# Side-chain substitutions in a minibinder against an Allisonella phosphatase

The target is a protein-tyrosine-phosphatase from Allisonella.

Target sequence: MKSILFVTYGDSFRPPMALYILGHLAKDEGIELAVDSAHVKDGVGEPVTEKAITTLARYGIEGGTEYCSQMEWNMYDIYDFIVYMDDAARWPLFKIIGGDPDDKVHCFSEFMGMKGTIINPELTRDYDLSFKIQKAACEKILELIRGTRNE

Starting binder sequence: MASNISTADDGIAYLSKKYPGKTVAQLIAAFRESSDDSPPVLWAYNLVKQRVAEEEQARAKKKKKGGKKKR

Backbone model:
Amino acid sequence: MKSILFVTYGDSFRPPMALYILGHLAKDEGIELAVDSAHVKDGVGEPVTEKAITTLARYGIEGGTEYCSQMEWNMYDIYDFIVYMDDAARWPLFKIIGGDPDDKVHCFSEFMGMKGTIINPELTRDYDLSFKIQKAACEKILELIRGTRNE
Amino acid sequence: MASNISTADDGIAYLSKKYPGKTVAQLIAAFRESSDDSPPVLWAYNLVKQRVAEEEQARAKKKKKGGKKKR
Repeated sequence: MKSILFVTYGDSFRPPMALYILGHLAKDEGIELAVDSAHVKDGVGEPVTEKAITTLARYGIEGGTEYCSQMEWNMYDIYDFIVYMDDAARWPLFKIIGGDPDDKVHCFSEFMGMKGTIINPELTRDYDLSFKIQKAACEKILELIRGTRNE
Repeated sequence: MASNISTADDGIAYLSKKYPGKTVAQLIAAFRESSDDSPPVLWAYNLVKQRVAEEEQARAKKKKKGGKKKR
């Protein structure tokens, strides 16, 4: 069983959306995964945004209302993969965990073959684009977890 | 047009080639109606829409600062 942590600097949309999408896709395929979300900004996390929940529901995915966790140094050993979703999170994440000796840290866009920050719909108001990007990346993550190279 | 889409300008070029006969504004406005979920299309939109949002935020901040200075 693998465990994955999705991280942004501080929004409560992107990491929980990735969490629920990947969890839904994994459940549909009978794959056991532990998936969580976190932020690297100091402070109490905000609850999953209503827009994230309603966007997920439009695509047939039931989301929860749990808080996005504060990233802590000891979480490095908990997860097999730590995936940051925006460029602003990278430096604070490495400051918190002190390094990446086990090569666990990945950029979310790499699962689409790209590099950079995925859209933040709290700024752009494009919730469907954010969902579609995250779903495409989550499908690639599942492919890697299955260890398949289907054509 | 390259398969390497790393800037918003790259994204505009990619979308314009893939969807000829549309302006950038038309492409952005029509995204919600698109059924093409291929990673290069999605990433091109990601870069372009993010730049537009950043520019709108910068203009809003300049307006707020300029308004304060008028007093």

All structures and binding effects described here are computed by a model, not measured.

## The core of helix 3

Trial 1 makes the substitutions S34T/N46Q in the starting binder. Ser34, in a loop, grazes target Lys132. Asn46, on helix 3, hydrogen-bonds to the backbone of target Thr117 and Ile119 and packs against Ile118, Ile119 and Ile133. The predicted effect is positive, and this variant becomes the current lead.

Gln46 keeps both backbone partners but leaves target Ile118, Thr34 has no lasting contact, and binder Ile5 now meets target Met114. The longer amide may reach the backbone more comfortably, although neither substitution is tested alone.

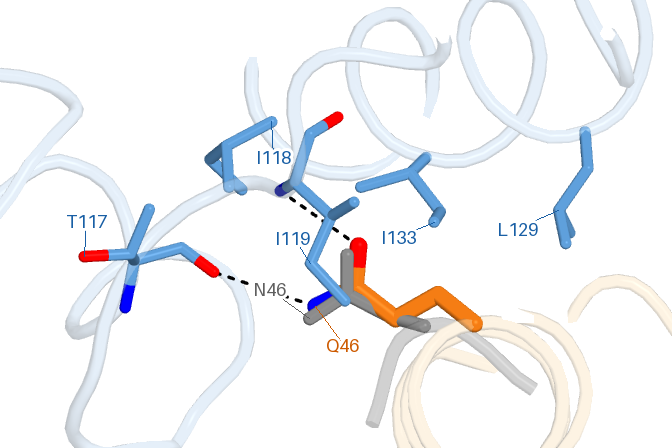
N46Q beside target Thr117, Ile119 and Ile133, with the old side chain in gray, the new one in orange and target residues in blue. Dashes in these pictures mark polar contacts in a single prediction; only those that persist from model to model count as bonds in the text.

Trial 2 introduces W43N/Q57V on helix 3. Trp43 spreads across target Ser109, Met112, Met114, Gly116 and Ile118, while Gln57 rests on target Leu123. Predicted affinity is much lower than for the current lead. Asn43 reaches only Met114, and Val57 has no stable partner. A small amide probably cannot replace the broad surface of the indole ring.

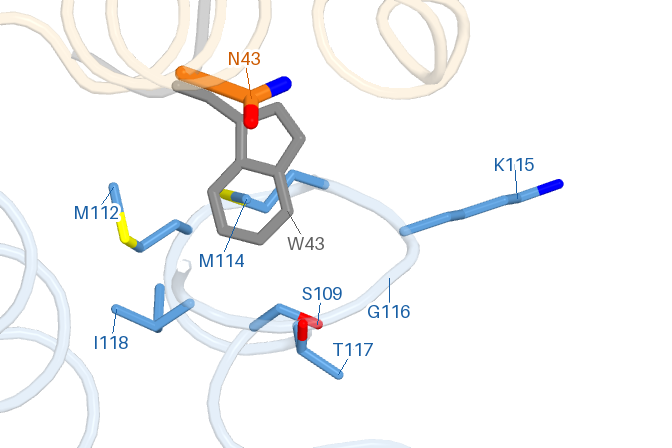
W43N against target Ser109, Met112, Met114 and Ile118.

Trial 3 combines R32E/W43Q/Y45H. Besides the tryptophan, it replaces Arg32 of helix 2, which brushes target Asp126 and Asp128, and Tyr45, which lies on target Leu129. The result is a large predicted loss. The binder cannot be placed reliably, so its new contacts are unknown. Removing the indole and bringing a negative charge near two aspartates are both plausible causes.

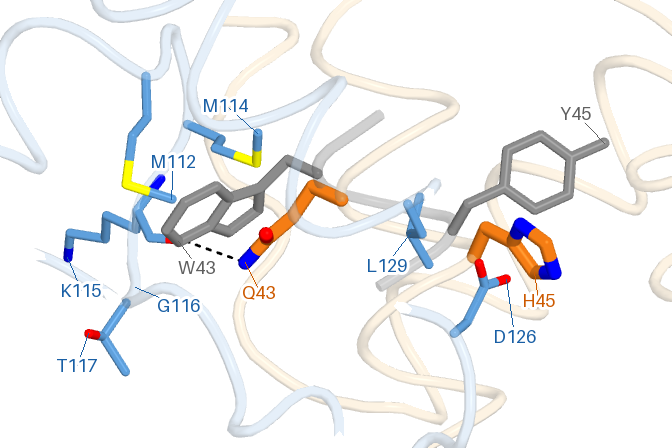
W43Q/Y45H with target Met112, Met114, Asp126 and Leu129.

In trial 4, W43S/Q50Y exchanges the same tryptophan along with Gln50, which contacts target Ile119 and Thr124. The pair is predicted to weaken binding greatly. Ser43 hydrogen-bonds to the backbone of target Met112 but packs only against Met114, while Tyr50 adds target Leu123. Binder Ala53 also loses target Leu123 and Thr124. The new interactions seem too little to repay the lost packing.

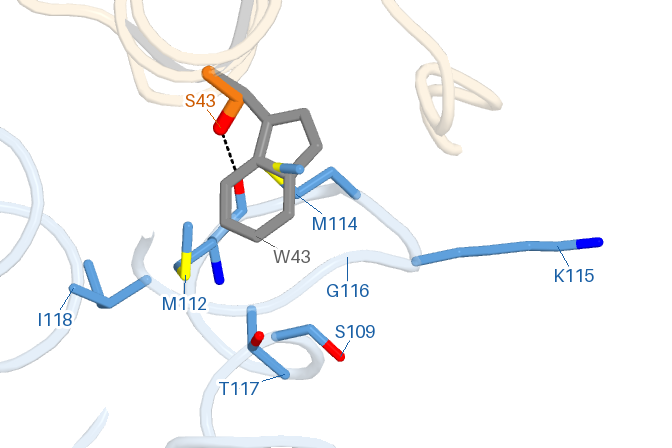
W43S near target Met112, Met114 and Ile118.

Trial 5 tests L42Q/Q46E. Leu42 sits among target Met112, Lys132 and Ile133, and Gln46 bonds to the target backbone at Thr117 and Ile119. The predicted effect is strongly negative, and no dependable binding geometry emerges. Glutamine puts a polar group in a largely nonpolar site, and charged glutamate cannot donate hydrogen bonds as an amide does. Either could be responsible.

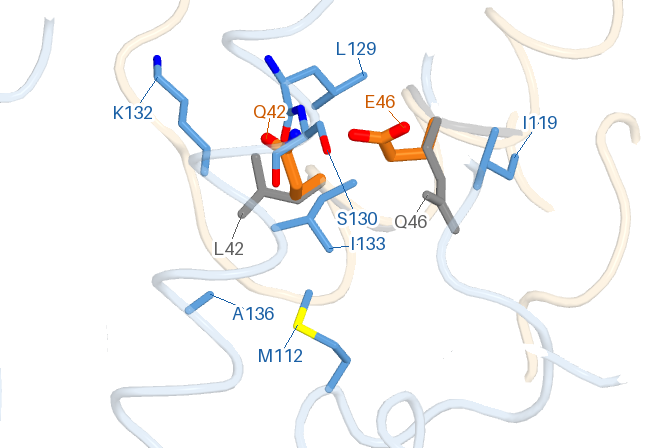
L42Q/Q46E superimposed on the earlier design's pose, near target Met112, Ile119, Lys132 and Ile133.

Trial 6, W43V/Q50Y, puts valine where the indole covers the target surface around Met114 and again replaces Gln50 beside target Ile119. Predicted affinity is lower. Val43 touches only Met114, and Tyr50 lies against target Ile119 and Leu123. This variant differs from that of trial 4 only at position 43 and loses less, which suggests that a small nonpolar group suits the site better than a small polar one.

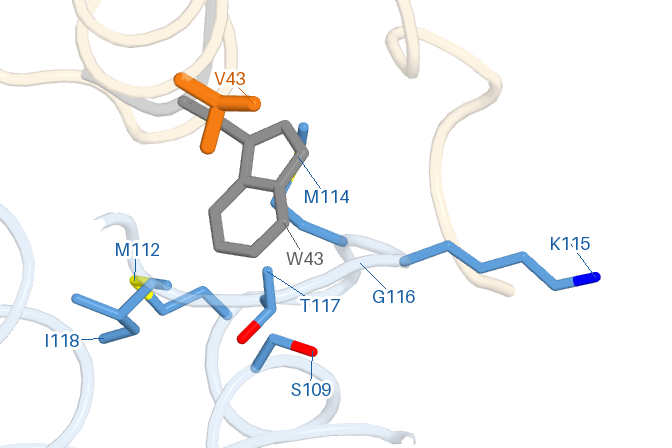
W43V facing target Ser109, Met112, Met114 and Ile118.

## The N-terminal loop and the face of helix 3

Trial 7 makes S3L/I5V/P39W. In the binder's N-terminal loop, Ser3 skims target Gly113 and Met114, and Ile5 leans on Met114. Pro39, early in helix 3, contacts target Met112. The combination is predicted to destabilize the complex severely.

Leu3 and Trp39 both pack against target Met114, with Trp39 also retaining Met112, while Val5 nearly loses contact. Binder Leu42 leaves target Met112, and Ala53 leaves target Thr124. The added bulk may shift the helix, but the contacts do not clearly explain so large a loss.

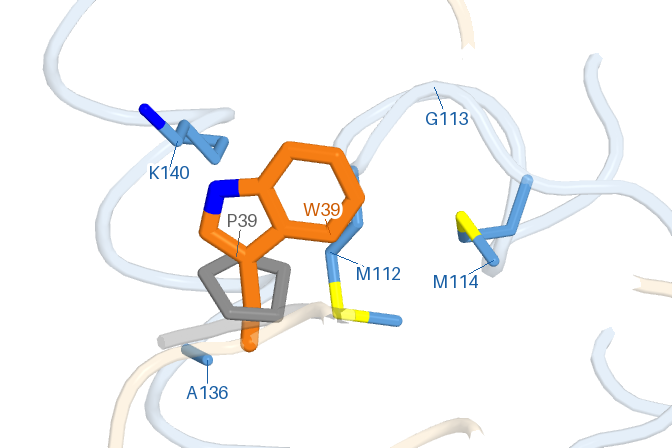
P39W beside target Met112, Gly113 and Met114.

Trial 8 introduces S3P/L47I/A53G. Ser3 and Leu47 have only glancing contacts, near target Met114 and Ile119 respectively, whereas Ala53 fits against target Leu123 and Thr124. The outcome is a predicted loss. Pro3 and Ile47 stay marginal, and Gly53 only grazes target Leu123 and Arg125. Glycine removes a packing methyl group and tends to loosen helices, which may outweigh the contacts that binder Trp43 and Gln50 gain.

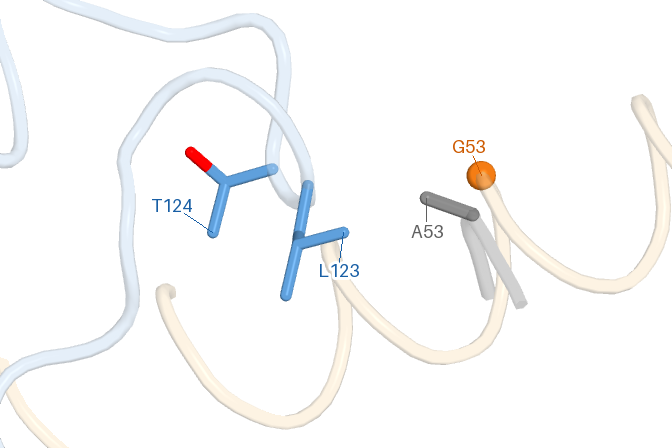
A53G opposite target Leu123 and Thr124.

Trial 9 tests D37E/L42I/L47D. The loop residue Asp37 forms a salt bridge with target Lys132, Leu42 contacts that lysine along with Met112 and Ile133, and Leu47 borders target Ile119. Predicted affinity is far lower, and the binder's position becomes uncertain. Altered geometry around Lys132 could contribute, as could a carboxylate near Ile119, but the effects cannot be separated.

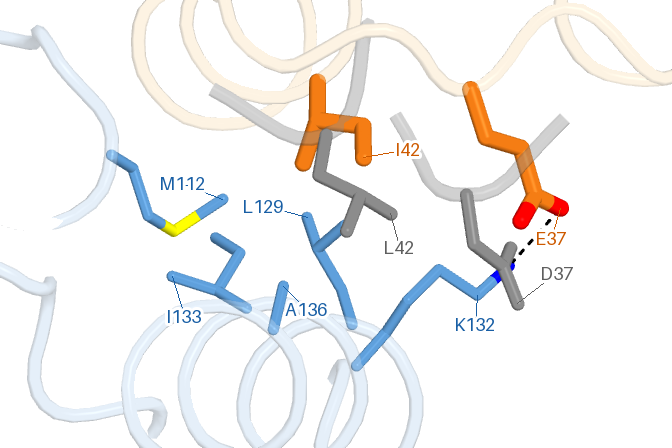
D37E/L42I with target Met112, Lys132 and Ile133.

In trial 10, P40A/L42N/E54A changes helix 3 at Pro40, which rests on target Met114, at Leu42 in its nonpolar site, and at Glu54, which meets target Leu123. These substitutions are predicted to weaken binding. Asn42 contacts target Leu129 and Ile133 but gives up Met112 and Lys132, and the two alanines make little or no contact. Thinner packing along the helix is the likely cost.

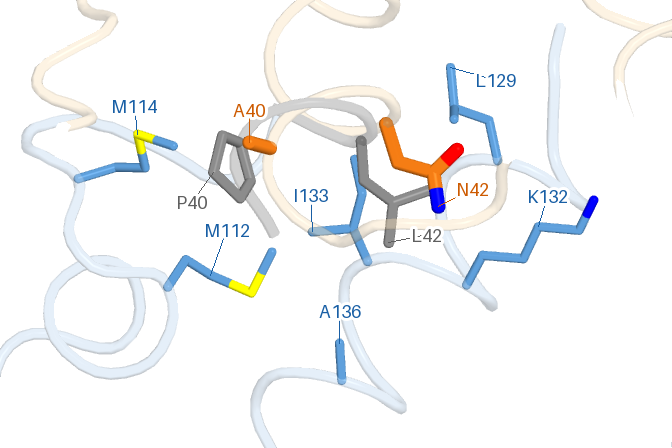
P40A/L42N near target Met112, Met114, Leu129 and Ile133.

Trial 11 makes A2F/K49Q/K65S. Ala2 touches target Gly113, Lys49 forms a salt bridge with target Asp126, and Lys65 has no consistent target contact. The result is a predicted gain, and all three substitutions pass into the current lead.

Phe2 extends over target Glu110, Gly113 and Met114. Gln49 replaces the salt bridge with a hydrogen bond to Asp126 and also packs against target Thr124, while binder Ser3 takes over from Ile5 on Met114. Broader packing at either end of the interface could account for the gain.

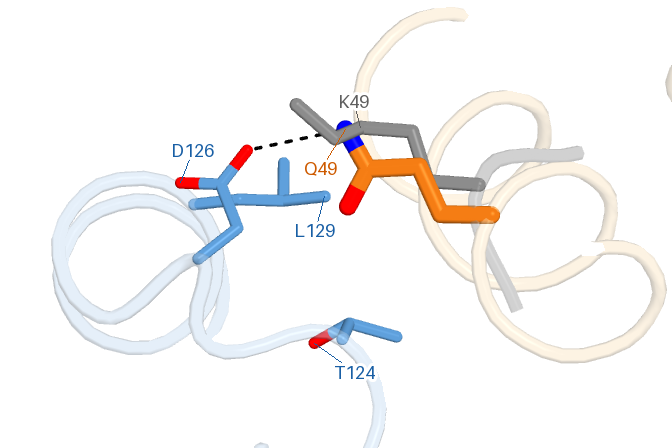
K49Q beside target Thr124, Asp126 and Leu129.

Trial 12 applies F2Y/L42R/Q46R. Phe2 covers the target patch around Gly113, Leu42 now lies against target Leu129, Lys132 and Ile133, and Gln46 holds its backbone hydrogen bonds. The predicted effect is strongly negative, with no reliable placement of the binder. Two long, charged arginines probably fit poorly among the target's isoleucines and next to its Lys132.

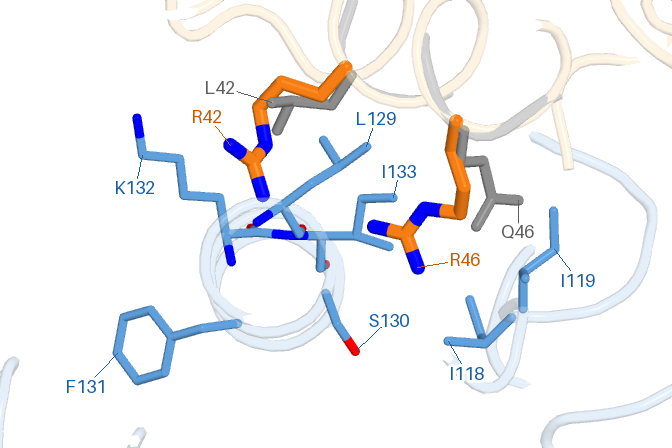
L42R/Q46R superimposed on the earlier design's pose, among target Ile119, Leu129, Lys132 and Ile133.

## The rim and the target's loop

Trial 13 tests P40A/Q50E/K61R. Pro40 contacts target Met114, Gln50 contacts target Ile119, and Lys61 has no regular partner on the target. Predicted affinity is lower. Ala40 scarcely reaches Met114, Glu50 stays on Ile119, and Arg61 remains free. With so little change in contacts the cause is uncertain, though a charge against isoleucine may carry a desolvation cost.

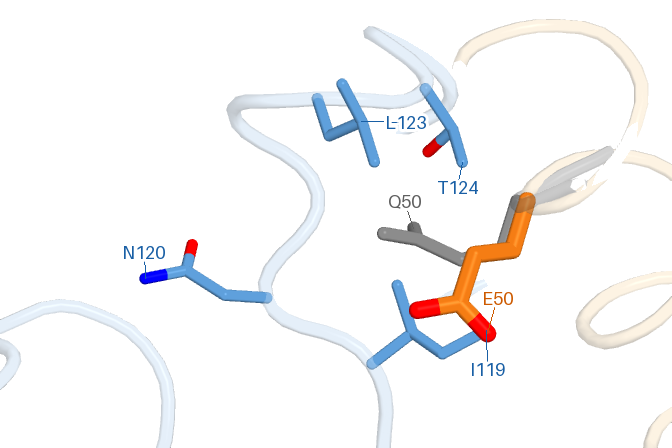
Q50E near target Ile119, Asn120, Leu123 and Thr124.

Trial 14 introduces S6R/Y19F/Y45L. The loop residues Ser6 and Tyr19 make no sustained target contact, and Tyr45 lies on target Leu129. The set is predicted to strengthen binding and is carried forward as the current lead.

Arg6 and Phe2 now both pack against target Lys115, although Phe2 leaves Met114. Leu45 keeps the contact with Leu129, and Phe19 stays off the interface. The gain may come from a better seated N-terminal loop or a closer fit between the two leucines. Arg6 and Lys115 are both positive, so their contact is not a charge attraction.

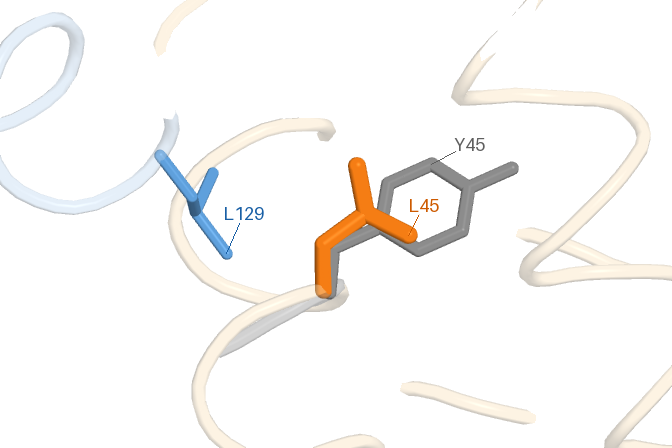
Y45L against target Leu129.

Trial 15, P40A/K62A, replaces the proline on target Met114 and a lysine with no persistent target contact. Predicted affinity is essentially unchanged, and the current lead is retained. Ala40 only brushes Met114, Ala62 stays unengaged, and binder Gln49 loses target Thr124. The proline's contact appears dispensable, which points toward Q50E in trial 13, though that trial used an earlier lead and also included K61R.

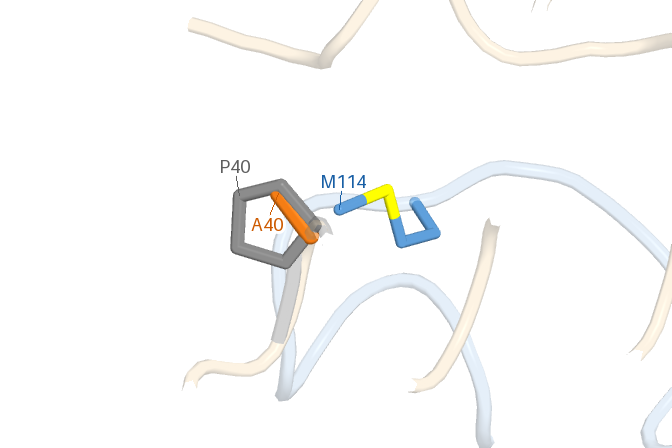
P40A next to target Met114.

Trial 16 makes L47V/Q49H/A53G. Leu47 skims target Ile119, Gln49 hydrogen-bonds to target Asp126, and Ala53 sits on target Leu123 and Thr124. A large predicted loss follows. His49 packs against Thr124 and Asp126 without the hydrogen bond, Gly53 and Val47 make only faint contact, and binder Phe2 leaves target Lys115. Valine and glycine both favor helices less than the residues they replace, so a less stable helix 3 may compound the lost contacts.

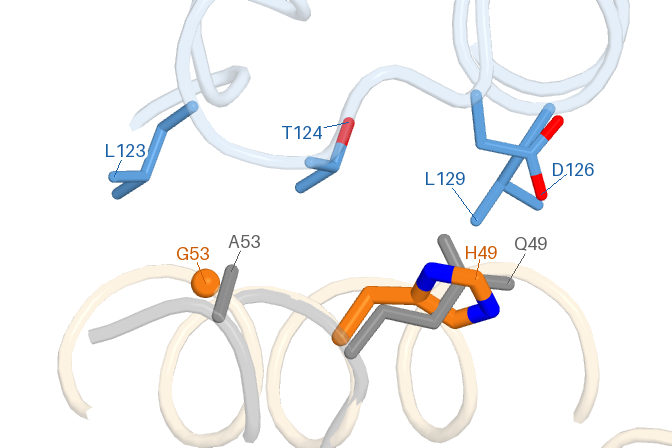
Q49H/A53G facing target Leu123, Thr124 and Asp126.

Trial 17 combines F2R/Q49M/Q50E. Phe2 lies across target Glu110, Gly113 and Lys115, while the two glutamines contact target Asp126 and Ile119 respectively. The variant is predicted to destabilize the complex. Arg2 finds no stable partner, and binder Ser3 loses a backbone hydrogen bond to Gly113. Met49 touches Asp126 without bonding to it, and Glu50 remains on Ile119. Release of the N-terminal loop and the charge at position 50 are both reasonable explanations.

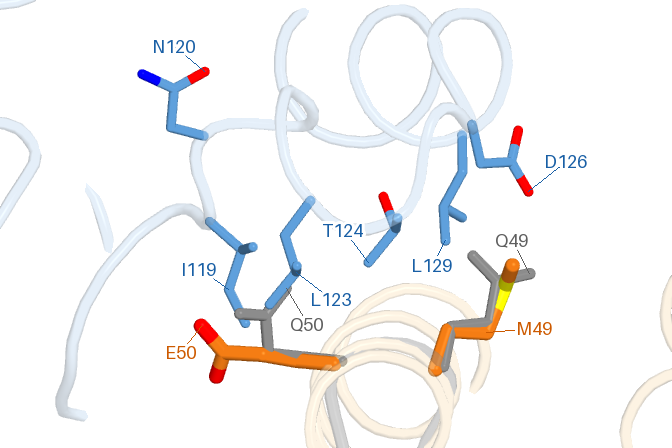
Q49M/Q50E with target Ile119, Thr124 and Asp126.

In trial 18, L45M/Q49L/A53R alters the binder residues that meet target Leu129, Asp126 and Leu123, in that order. The predicted effect is about neutral, so the current lead stays. Met45 keeps Leu129, and Leu49 packs against target Thr124 and Asp126. Arg53 retains Leu123 and Thr124 and adds target Arg125, bringing two positive charges close together.

Extra packing, including binder Phe31 on target Leu129, may offset the repulsion and the missing hydrogen bond. That bond at position 49 is evidently not indispensable.

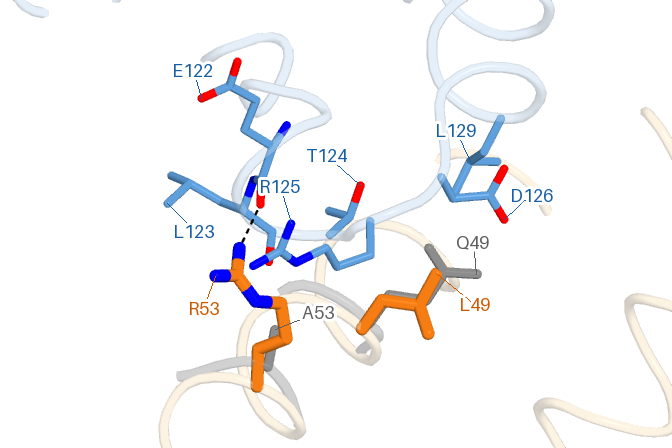
Q49L/A53R near target Leu123, Thr124, Arg125 and Asp126.

Trial 19 tests S3P/W43Y/Q49R. Ser3 bonds through its backbone to target Gly113 and touches Met114, Trp43 spans the target surface from Ser109 to Ile118, and Gln49 bonds to target Asp126. The substitutions are predicted to weaken binding.

Tyr43 keeps target Met114 and Ile118 and hydrogen-bonds to the backbone of Lys115 and Thr117, but loses Ser109, Met112 and Gly116. Arg49 forms a salt bridge with Asp126. Pro3 lacks the bond to Gly113, and binder Phe2 slips off target Glu110 and Lys115. The new polar interactions apparently do not make up for a smaller ring and a loosened loop.

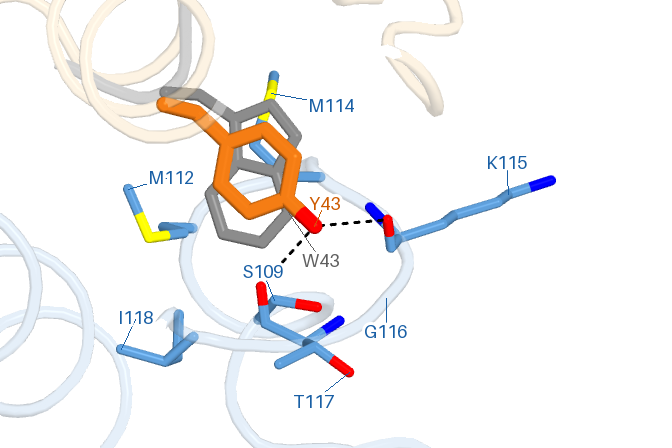
W43Y among target Met114, Lys115, Thr117 and Ile118.

## The whole interface

The best design is the lead from trial 14. It carries A2F/S6R/Y19F/S34T/Y45L/N46Q/K49Q/K65S, accumulated in trials 1, 11 and 14. Its interface is modelled with confidence, and its predicted affinity is much higher than that of the starting binder.

Final binder sequence: MFSNIRTADDGIAYLSKKFPGKTVAQLIAAFRETSDDSPPVLWALQLVQQRVAEEEQARAKKKKSGGKKKR

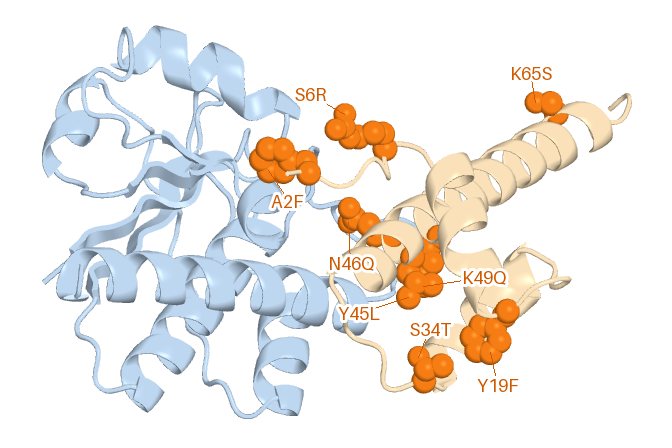
The final complex, with the target in pale blue, the binder in pale orange and side chains that differ from the start as orange spheres.

The predictions favor a binder that lays helix 3 along the target's loop and the adjoining helix, with positions 42, 43 and 46 at the core. Position 43 prefers tryptophan, whose broad ring covers target Met112, Met114 and Ile118. Position 42 prefers leucine against target Leu129, Lys132 and Ile133. Position 46 suits a neutral amide, glutamine in the best design, that bonds to the backbone of target Thr117 and Ile119. Every variant replacing Leu42, Trp43 or Gln46 shows a predicted loss, although each also carries other substitutions.

Around this core, the favored design places Phe2, Ser3 and Arg6 against the target near Gly113 and Lys115, and pairs Arg32 and Asp37 with target Asp126 and Lys132. It has a nonpolar residue at 45, a neutral one at 50, and alanine at 53 against target Leu123 and Thr124. Positions 40 and 49 appear more tolerant, accepting alanine and leucine respectively in some combinations.

The predictions disfavor smaller side chains at 43, polar or charged ones at 42, charges at 46, glutamate at 50, glycine at 53 and proline at 3. In these trials, a new hydrogen bond or salt bridge does not rescue a variant that gives up packing in the core.